The target is a SnoaL-like domain protein from Stappiaceae, a family of bacteria, and the sequence below may be one domain of a longer protein. SnoaL-like domains are small, compact folds that mix helices with a beta sheet. The binder is an 85-residue minibinder built from four helices. Its structures and binding outcomes were all computed, and nothing here has been tested in the laboratory.

Target sequence: MSTKYSKNLQTWLDMLEEGKDLSKLSAQIAQDCVFYSPVLHTPQKGQQLTTMYLYGASQVLGVNKSFKYIRILDCEENAVLEFETEIDGIIVNGIDMIHWNEEGLIDDFKVMLRPLKAMTIVQTKMAELLETIKTPAKISG

Starting binder sequence: NKLKSLFTEKEIKEILKILEEKRKELFKELDEYAKKARRAAGVSENAPSTIAEIFFNYPGEASEKVFILAMRIYIINKIMRELLN

A model of the two together, with the target as the first chain:
């Protein structure tokens, strides 16, 4: 039985079903990967920054457990995955545009969102998530 | 906890020490860029502001650096919590 999608894309989709963690994300990302945020002007260069952003974004986009891919265009080295999720009553519609290198590692990951309210609520939630950095990790029980 | 099981207790203590030192360095750098963002916007560099306010009210290169540094600290905090249980 052939799979519905290319091997690289199926690996990405399987991780979504299993739940994202830092090690599984990092293992798919090339050392020279570039990540294009939907809201930041500056691309994020390198495996470490790409992994960190994708992990943080997954927490925000998955907050209500409503995230789903609704249209997938698969072209071996390239894929465009249209998604939808809901945050605070606002429908967030966007795409993950992914390129894989010859080793099957992600070396370009671009996210785009619509509408303007969705970009705003996503960035607001990202900033709220990041505000938690002021509280150090608890060491006492 | 998968991450914790990869290391001995002694190794965990050393890793946590390294992460805390890096975390402190990143906070210092974050504060410096926050001041730059406020100065570029013509406000007091010591004005209180949240990360959201810096990003939305003081757009530019310095505010993007603040956001990126905050992301790095967030991930360090997550790793430290996983090592501490």
């Amino acid at each position: 039985m052939s799979t519905k999608y290319s091997k690289n894309l199926q690996t990405w989709l399987d991780m979504l079903e299993e739940g994202k963690d830092l090690s599984k994300l990092s293992a798919q990302i090339a050392q020279d990967c570039v990540f294009y945020s939907p809201v930041l002007h500056t691309p994020q260069k390198g495996q470490q920054l790409t992994t960190m952003y994708l992990y943080g974004a997954s927490q925000v986009l998955g907050v209500n457990k409503s995230f789903k891919y609704i249209r997938i265009l698969d072209c071996e080295e390239n894929a465009v995955l249209e998604f939808e999720t809901e945050i605070d009553g606002i429908i967030v519609n966007g795409i993950d545009m992914i390129h894989w290198n010859e080793e099957g590692l992600i070396d370009d990951f671009k996210v785009m969102l619509r509408p303007l309210k969705a970009m705003t609520i996503v960035q607001t939630k990202m900033a709220e998530l990041l505000e938690t950095i002021k509280t150090p990790a608890k060491i006492s029980g | 906890n998968k991450l914790k099981s990869l290391f001995t207790e002694k190794e965990i203590k050393e890793i946590l020490k390294i992460l805390e030192e890096k975390r402190k360095e990143l906070f210092k750098e974050l504060d410096e860029y926050a001041k730059k963002a406020r100065r570029a916007a013509g406000v007091s560099e010591n004005a209180p502001s949240t990360i959201a306010e810096i990003f939305f009210n003081y757009p530019g290169e310095a505010s993007e650096k603040v956001f990126i540094l905050a992301m790095r600290i967030y991930i360090i905090n997550k790793i430290m919590r996983e090592l501490l249980n």

The site on the target was mostly greasy. Its core was formed by two helical stretches, one carrying Met52, Tyr53 and Tyr55, the other Met126, Ala127, Leu129, Leu130 and Ile133. Leu22 lay at one edge, Leu40 and Gln44 sat in a loop at another, and a tail from Thr135 to Ile139 completed the surface. Polar groups were fewer, with Glu131 the most prominent.

The binder met this surface mainly with helix 4, where Phe67, Met71, Tyr74 and Ile75 lay against the target's hydrophobic residues. Helix 3 added Ile51, Phe55 and Phe56, and helix 2 added Arg23 and Phe27. This starting design was the first template, and a variant replaced it only when it was the better predicted binder.

**Trial 1: positions 51 and 56**

The variant carried p.Ile51Pro and p.Phe56Glu, both in helix 3, and was a poorer predicted binder than the template, which was kept. In the template, Ile51 touched the target's Leu130 and its backbone hydrogen-bonded to Glu131, while Phe56 lay against Gln123. The model of the variant gave no reliable placement on the target, so its new contacts could not be read. Glutamate's charge was probably a poor substitute for a hydrophobic ring here, but the two mutations came together and neither can be blamed alone.

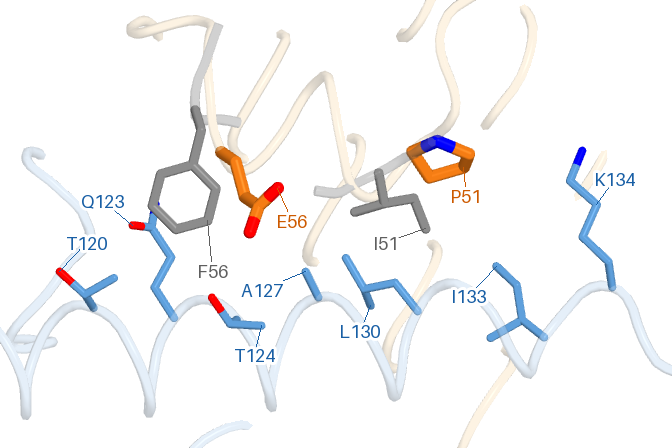
Close-up of p.Ile51Pro and p.Phe56Glu, old side chains gray and new ones orange, with target residues including Gln123, Leu130 and Ile133 in blue. Each close-up shows one of several predicted models, with close polar atoms joined by dashes; a bond that most other predictions lack is treated as absent in the text.

**Trial 2: positions 67, 75 and 81**

With p.Phe67Tyr, p.Ile75Phe and p.Arg81Val, all in helix 4, the variant was about as good a predicted binder as the template, which stayed in place. Phe67 had touched the target's Leu40, Tyr53, Gln123, Met126 and Leu130; Tyr67 kept Leu40, Tyr53 and Leu130. Phe75 held on to Leu22 and Met52 but exchanged Tyr55 for Thr51. Val81 made only slight contact with Ala137, where Arg81 had made none that lasted. The binder's Met71 also gained the target's Met126. The level result may reflect that positions 67 and 75 both kept large, largely hydrophobic side chains.

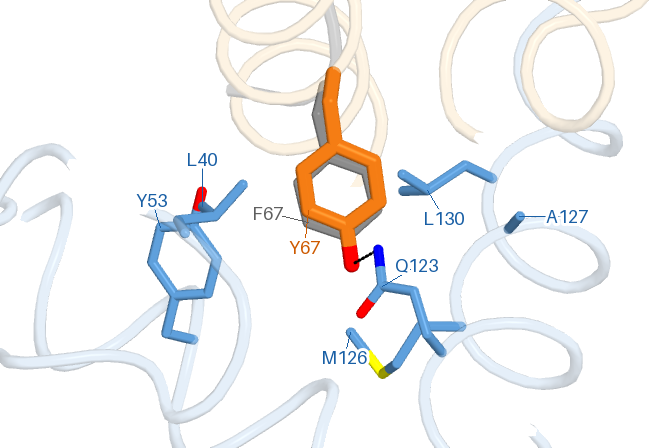
Close-up of p.Phe67Tyr with the target's Leu40, Tyr53, Gln123, Met126, Ala127 and Leu130.

**Trial 3: positions 23 and 78**

Mutations p.Arg23Asp in helix 2 and p.Lys78Leu in helix 4 left the variant level with the template as a predicted binder, and the template did not change. The side chain of Arg23 had hydrogen-bonded to the backbone of the target's Ile133 and rested on Pro136; Asp23 had no lasting contact. Leu78 still touched Tyr55 but lost Leu22 and the hydrogen bond to Tyr55. Elsewhere, Phe27 let go of Ile133 and Glu64 lost its hydrogen bond to Thr42, while Phe56 gained Thr124, Phe67 gained Ala127 and Ile68 gained Leu40. These new contacts may have offset the losses.

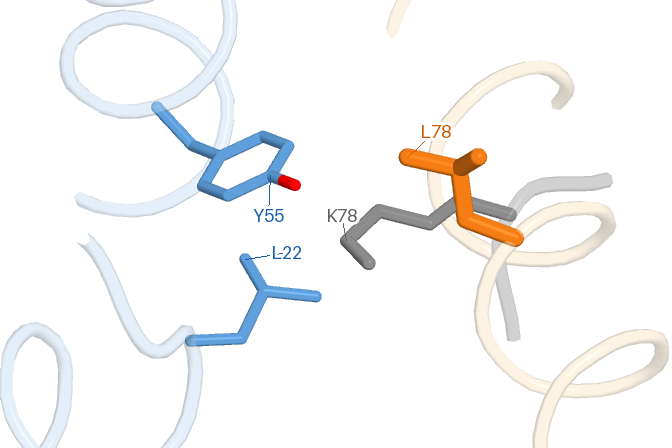
Close-up of p.Lys78Leu with the target's Leu22 and Tyr55.

**Trial 4: positions 67, 74 and 78**

Three helix 4 mutations, p.Phe67Val, p.Tyr74Met and p.Lys78Ile, made a poorer predicted binder, so the template was retained. Phe67 had sat among Leu40, Tyr53, Gln123, Met126 and Leu130 of the target. Tyr74 had touched Tyr55, Leu129, Leu130 and Ile133, and Lys78 had reached Leu22 and Tyr55, with a hydrogen bond to the latter. The variant could not be placed with confidence, so what replaced these contacts is unknown. Valine is much smaller than phenylalanine and may have filled the space at 67 poorly, though the trial did not separate the three mutations.

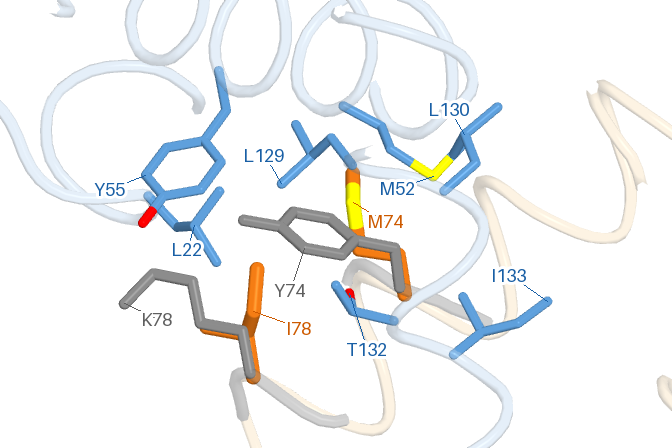
Close-up of p.Tyr74Met and p.Lys78Ile with target residues including Leu22, Tyr55, Leu129 and Ile133.

**Trial 5: positions 71 and 74**

This variant combined p.Met71Lys and p.Tyr74Gly in helix 4 and was a far poorer predicted binder than the template, which was carried forward unchanged. Met71 had lain against the target's Met52 and Leu130, next to the contacts of Tyr74 with Tyr55, Leu129, Leu130 and Ile133. No dependable complex was modelled for the variant. A likely reason is the loss of hydrophobic surface in the middle of helix 4, since lysine brought a charge and glycine has no side chain. How much each mutation contributed is not known.

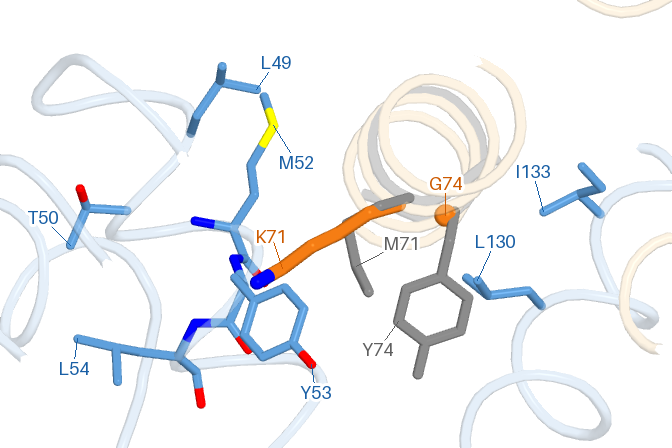
Close-up of p.Met71Lys and p.Tyr74Gly, the variant laid onto the earlier design's pose, with target residues including Met52, Leu130 and Ile133.

**Trial 6: position 56**

A single mutation in helix 3, p.Phe56Thr, gave a predicted binder about equal to the template, and the template stood. Phe56 had rested on the target's Gln123, and the smaller Thr56 made only slight contact with it. Nearby, the backbone of the binder's Ala52 gained a hydrogen bond to Glu131. Phe56 had touched just one target residue in this template, which probably explains why so little was lost with its ring.

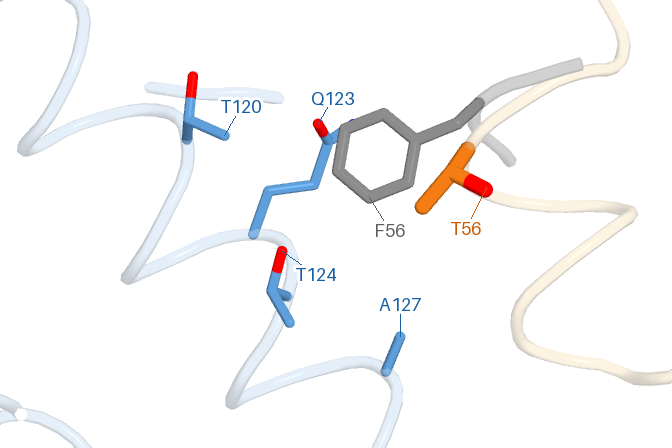
Close-up of p.Phe56Thr with the target's Thr120, Gln123, Thr124 and Ala127.

**Trial 7: position 52**

Mutation p.Ala52Met, also in helix 3, produced no clear change: the variant and the template were similar predicted binders, and the template was kept. Ala52 had made only slight contact with the target's Ala127, and the longer Met52 lay against it more fully. The extra bulk strengthened contact with a residue that was already in reach and brought in no new one, which may be why the prediction hardly moved.

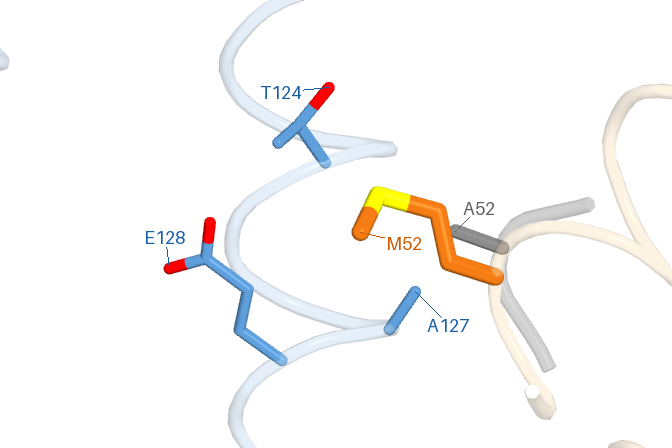
Close-up of p.Ala52Met with the target's Thr124, Ala127 and Glu128.

**Trial 8: positions 23, 71 and 72**

Together, p.Arg23Glu in helix 2 and p.Met71Tyr and p.Arg72Lys in helix 4 gave a poorer predicted binder, and the template remained. Arg23 had hydrogen-bonded through its side chain to the backbone of Ile133 and touched Pro136. Met71 had covered the target's Met52 and Leu130, and Arg72 had also touched Met52. The variant's position on the target was too uncertain to show new contacts. Tyrosine's rigid ring may have fitted less well than methionine's flexible chain at 71, but this is tentative, because three mutations were made at once.

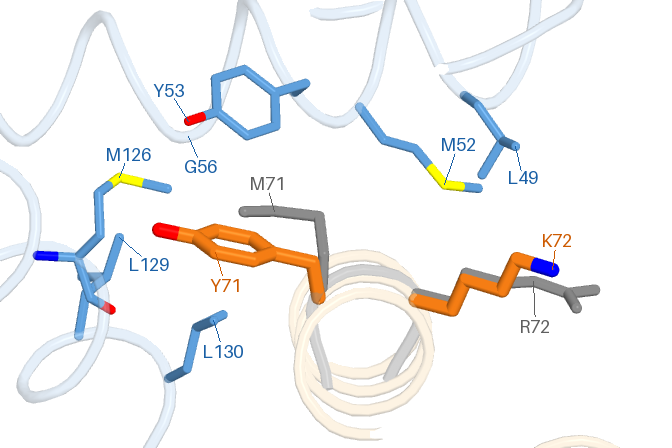
Close-up of p.Met71Tyr and p.Arg72Lys, the variant laid onto the earlier design's pose, with target residues including Met52, Met126 and Leu130.

**Trial 9: position 75**

The helix 4 mutation p.Ile75Met yielded a predicted binder on a par with the template, which was not replaced. Ile75 had sat among the target's Leu22, Met52 and Tyr55, and Met75 touched the same three. Phe67 also gained Ala127, and the binder's Met71 gained Met126. Methionine is hydrophobic like isoleucine and was able to keep the same neighbors, which probably accounts for the steady result.

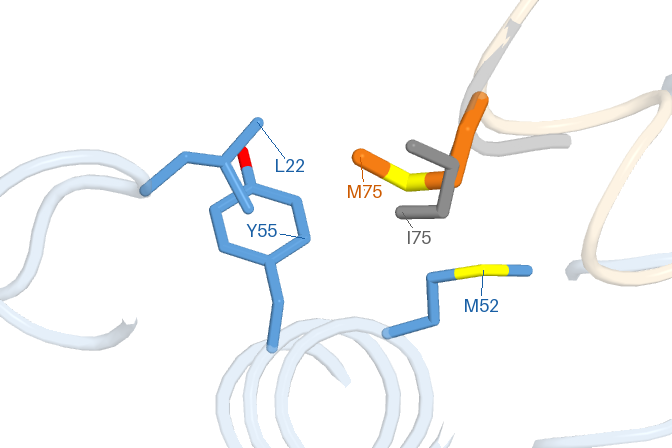
Close-up of p.Ile75Met with the target's Leu22, Met52 and Tyr55.

**Trial 10: positions 56 and 74**

Glutamine entered twice, as p.Phe56Gln in helix 3 and p.Tyr74Gln in helix 4, and the variant was a poorer predicted binder than the template, which was kept. Phe56 had touched Gln123, and Tyr74 had lain across Tyr55, Leu129, Leu130 and Ile133 of the target. The variant had no trustworthy modelled pose. At position 74, a polar glutamine probably suited these mostly hydrophobic neighbors less well than an aromatic ring, although the pair was not tested separately.

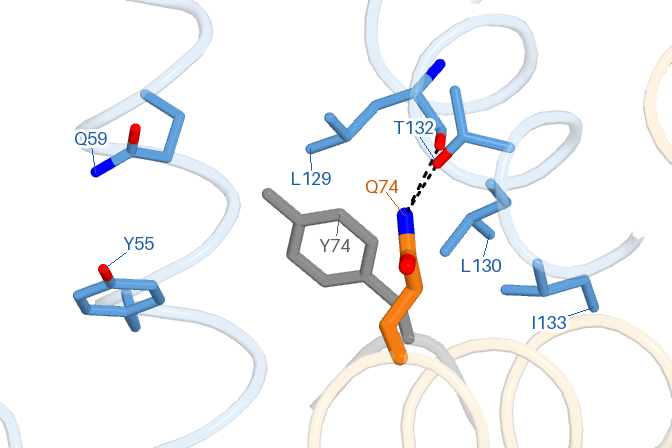
Close-up of p.Tyr74Gln with target residues including Tyr55, Gln59, Leu129 and Ile133.

**Trial 11: positions 67, 68 and 84**

Carrying p.Phe67Met, p.Ile68Leu and p.Leu84Phe, all in helix 4, the variant was a better predicted binder and became the new template. Met67 touched only Tyr53, fewer residues than Phe67 had. Leu68 exchanged Gln44 for Gln48, Leu49 and Met52, and Phe84 turned a slight contact with Lys138 into contacts with Lys138, Ile139 and Ser140. In helix 3, Ala52 gained Ala127, and Phe55 gained Tyr53 and Leu130 while losing Gln123. Glu64 lost Leu40 and its side chain's hydrogen bond to the backbone of His41. The added contacts at 68 and 84 may have outweighed the losses at 67, but the three mutations were not separated.

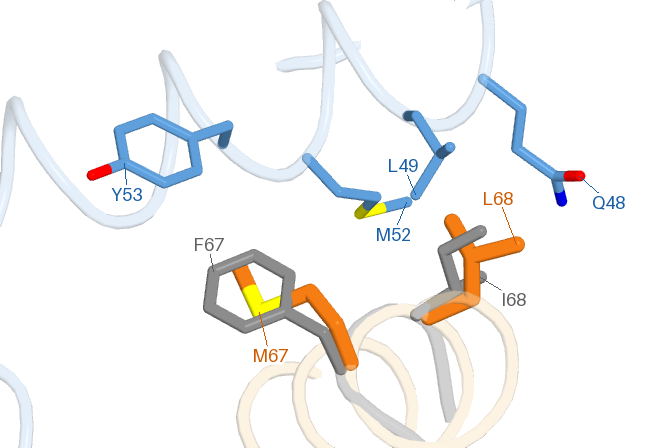
Close-up of p.Phe67Met and p.Ile68Leu, the old binder laid onto the new pose, with the target's Gln48, Leu49, Met52 and Tyr53.

**Trial 12: position 67**

One mutation, p.Met67Phe, put the original phenylalanine back into helix 4, and the variant was a far better predicted binder than the template, whose place it took. Met67 had touched only the target's Tyr53. Phe67 kept that contact and added Met52 and Leu130. Because nothing else changed, the gain belonged to this mutation. The broad aromatic ring probably filled this hydrophobic spot better than methionine's thin chain.

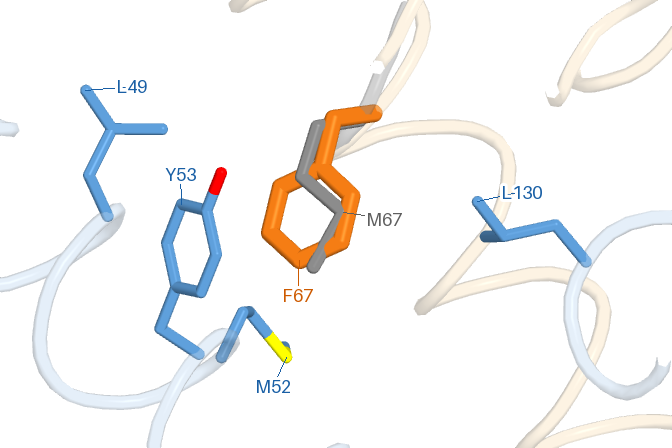
Close-up of p.Met67Phe with the target's Leu49, Met52, Tyr53 and Leu130.

**Trial 13: positions 6 and 84**

Next came p.Leu6Lys in helix 1 and p.Phe84Leu near the end of helix 4. The variant was again a better predicted binder, and it became the template. Neither Leu6 nor Lys6 had a lasting contact with the target. Phe84 had touched Lys138 and Ile139, while Leu84, the starting residue restored, touched Ala137 and Lys138. With one similar set of contacts traded for another, the interface did not explain the gain, and the credit could not be divided between the mutations.

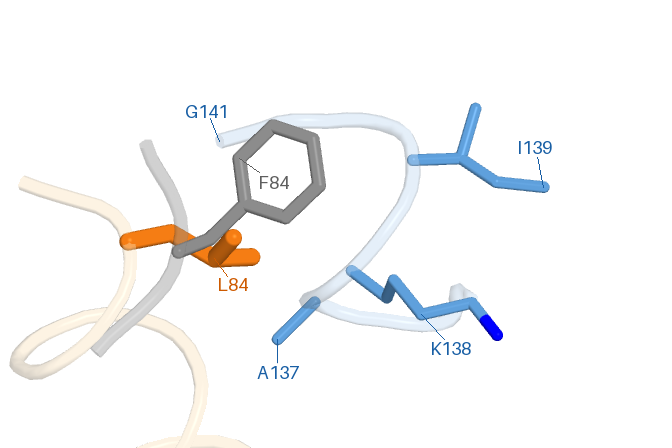
Close-up of p.Phe84Leu with the target's Ala137, Lys138, Ile139 and Gly141.

**Trial 14: positions 32 and 50**

Mutations p.Glu32Tyr in helix 2 and p.Thr50Ser in the loop before helix 3 made little difference: the variant was a predicted binder of about the template's standing, and the template was retained. Position 32 had no lasting contact with the target before or after. Thr50 had touched Glu131 only slightly, whereas Ser50 formed a hydrogen bond to it. One added polar contact at the edge of the site was apparently not enough to shift the prediction.

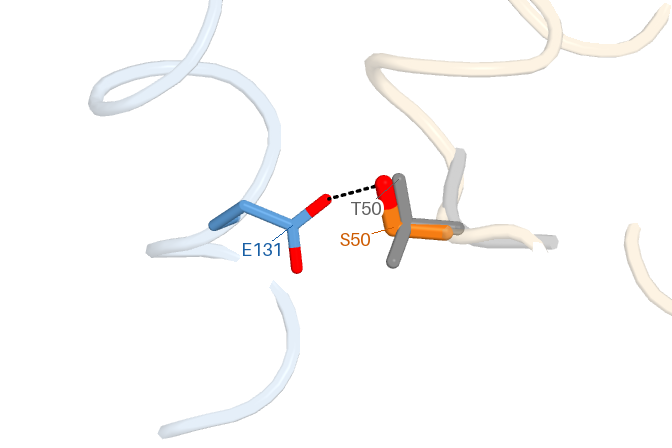
Close-up of p.Thr50Ser with the target's Glu131.

**Trial 15: positions 55 and 74**

Two large side chains were cut back, by p.Phe55Ala in helix 3 and p.Tyr74Val in helix 4, and the variant was a better predicted binder that became the new template. Phe55 had touched Leu40, Tyr53 and Leu130; Ala55 made only slight contact with the last two. Tyr74 had touched Tyr55, Gln59 and Leu129, with a hydrogen bond to Gln59, and Val74 kept only Leu129. Asn77 lost a hydrogen bond to the backbone of Ile133, and Arg81 lost Ala137. In return, Ala52 gained Leu130, and Phe56 left Gln123 for Tyr53 and Leu130. The smaller Ala55 may have made room for Phe56 there, though the effect of Val74 was not isolated.

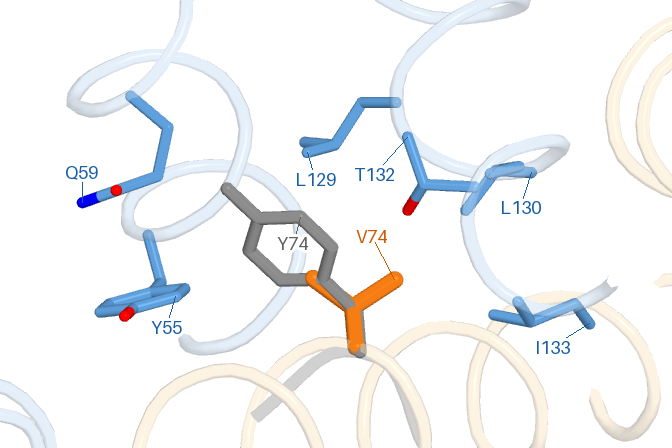
Close-up of p.Tyr74Val with target residues including Tyr55, Gln59, Leu129 and Ile133.

**Trial 16: position 81**

Replacing a charged side chain near the end of helix 4, p.Arg81Ile gave a variant that matched the template as a predicted binder, so the template stayed. Arg81 had made slight contact with the target's Ala137, and Ile81 made equally slight contact with Ile139. Lys78 gained a hydrogen bond to Gln59. Position 81 touched the target so lightly in either form that its side chain probably mattered little.

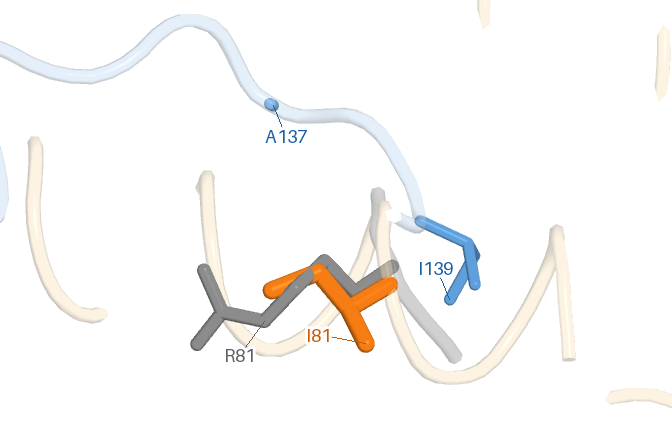
Close-up of p.Arg81Ile with the target's Ala137 and Ile139.

**Trial 17: position 51**

On its own, p.Ile51Pro in helix 3 left the variant about equal to the template as a predicted binder, and the template was unchanged. The backbone hydrogen bond from position 51 to Glu131 was lost, but Pro51 kept the contact with Ile133 that Ile51 had made. Thr50 gained contact with Glu131, and Ala70 with Leu130. These contacts may have made up for the missing hydrogen bond. The result also cast more suspicion on Glu56 in the first trial, although the template had changed since then.

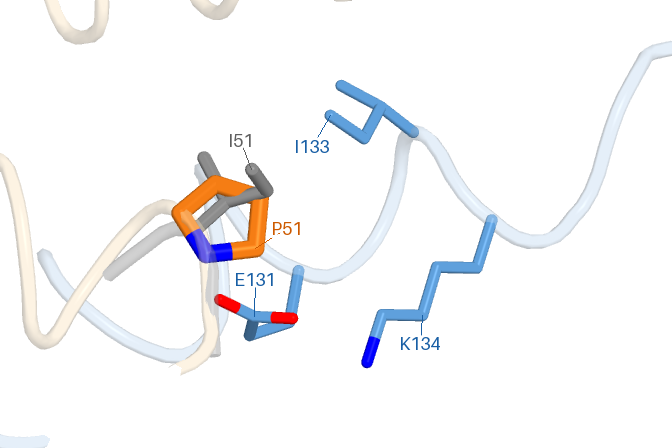
Close-up of p.Ile51Pro with the target's Glu131, Ile133 and Lys134.

**Trial 18: positions 52, 67 and 71**

The variant with p.Ala52Met in helix 3 and p.Phe67Met and p.Met71Leu in helix 4 was a far poorer predicted binder, and the template was kept. The binder's Met52 held Ala127 but lost Leu130, Glu131 and a backbone hydrogen bond to Glu131. Met67 kept Tyr53 and Leu130, exchanging the target's Met52 for Leu40 and Met126. Leu71 kept Leu130 and gained Tyr53, but lost Met52, Tyr55 and Leu129. Phe56 went back to Gln123, giving up Tyr53 and Leu130. Glu64 traded Leu49 for a hydrogen bond to Thr42, and Ala70 gained Leu130. Loss of the ring at 67 probably contributed, but the three mutations cannot be separated.

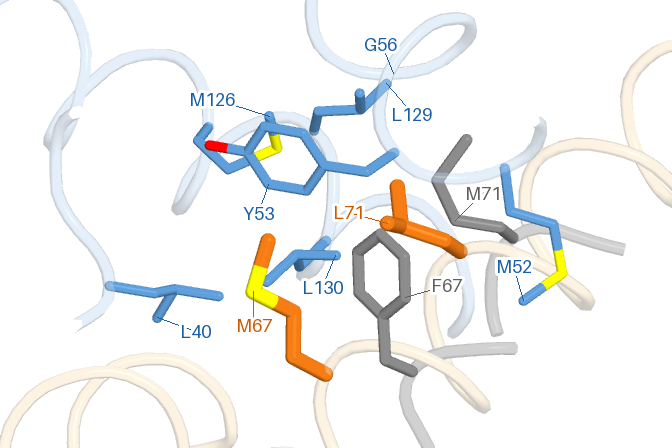
Close-up of p.Met71Leu and p.Phe67Met with target residues including Leu40, Met52, Tyr53, Leu129 and Leu130.

**Trial 19: positions 67 and 70**

Both p.Phe67Leu and p.Ala70Ile fell in helix 4, and the variant was a far poorer predicted binder than the template, which held its place. Phe67 had covered Met52, Tyr53 and Leu130 of the target, and Ala70 had made slight contact with Leu130 and Ile133. The variant had no dependable modelled pose. Leucine is hydrophobic but lacks an aromatic ring, which may again have counted at 67; the share due to Ile70 is unknown.

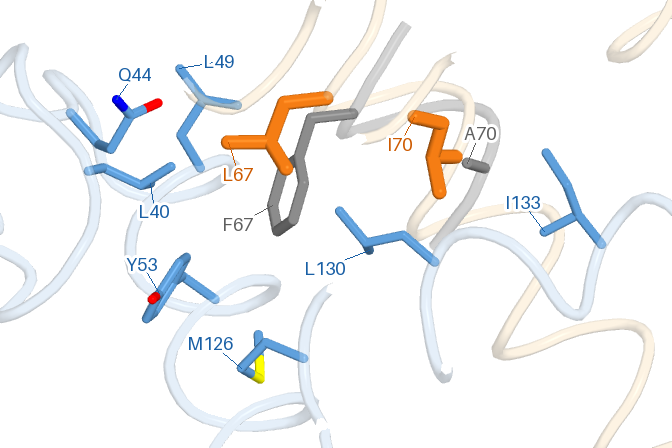
Close-up of p.Phe67Leu and p.Ala70Ile with target residues including Leu40, Tyr53, Met126, Leu130 and Ile133.

**The final design**

The best design was the variant from Trial 15, a far better predicted binder than the starting design. It differed from the start by p.Leu6Lys, p.Phe55Ala, p.Ile68Leu and p.Tyr74Val.

Final binder sequence: NKLKSKFTEKEIKEILKILEEKRKELFKELDEYAKKARRAAGVSENAPSTIAEIAFNYPGEASEKVFLLAMRIVIINKIMRELLN

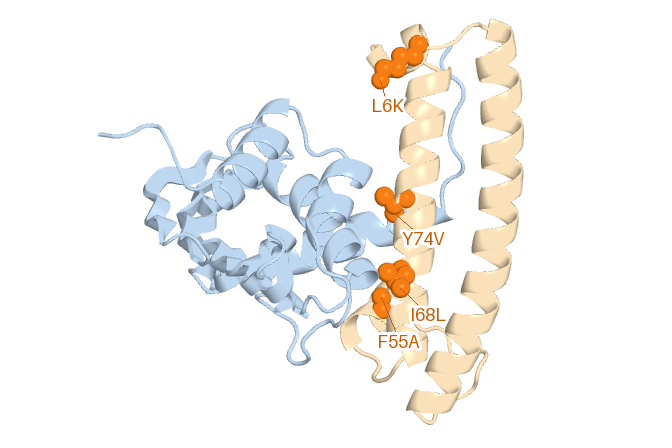
The whole final complex, target pale blue and binder pale orange, with the side chains that differ from the start shown as orange spheres.

**What this target wants from a binder**

The predictions favored a hydrophobic helix 4 laid along the target's Met52, Tyr53, Tyr55, Leu129 and Leu130. Position 67 carried the clearest lesson. It favored an aromatic side chain: phenylalanine was far better than methionine when tested alone, tyrosine held level within a triple mutation, and every set that put valine, leucine or methionine in place of phenylalanine did worse, except the one that also brought in Leu68 and Phe84.

Methionine looked best at 71, since lysine, tyrosine and leucine all appeared in losing sets, though never alone. Position 75 accepted isoleucine, methionine or phenylalanine, so it seemed to need hydrophobic bulk more than one exact shape. Leucine at 68 and valine at 74 each arrived in improved variants, but always with other mutations. Glycine, glutamine and methionine at 74 all came in losing sets.

In helix 3, the final design paired a small Ala55 with a Phe56 that reached Leu40, Tyr53, Met126, Ala127 and Leu130. Threonine at 56 was tolerated early, when Phe56 touched little, and that tolerance may not carry over. Alanine was the safer choice at 52 and 70, as larger residues there brought no gain alone or came in losing sets. Positions 32, 50, 78 and 81 seemed more forgiving, while 23 gave mixed results.

What the predictions advised against was charge or polarity on the buried face, such as glutamate or glutamine at 56 or lysine at 71, and the loss of the aromatic ring at 67.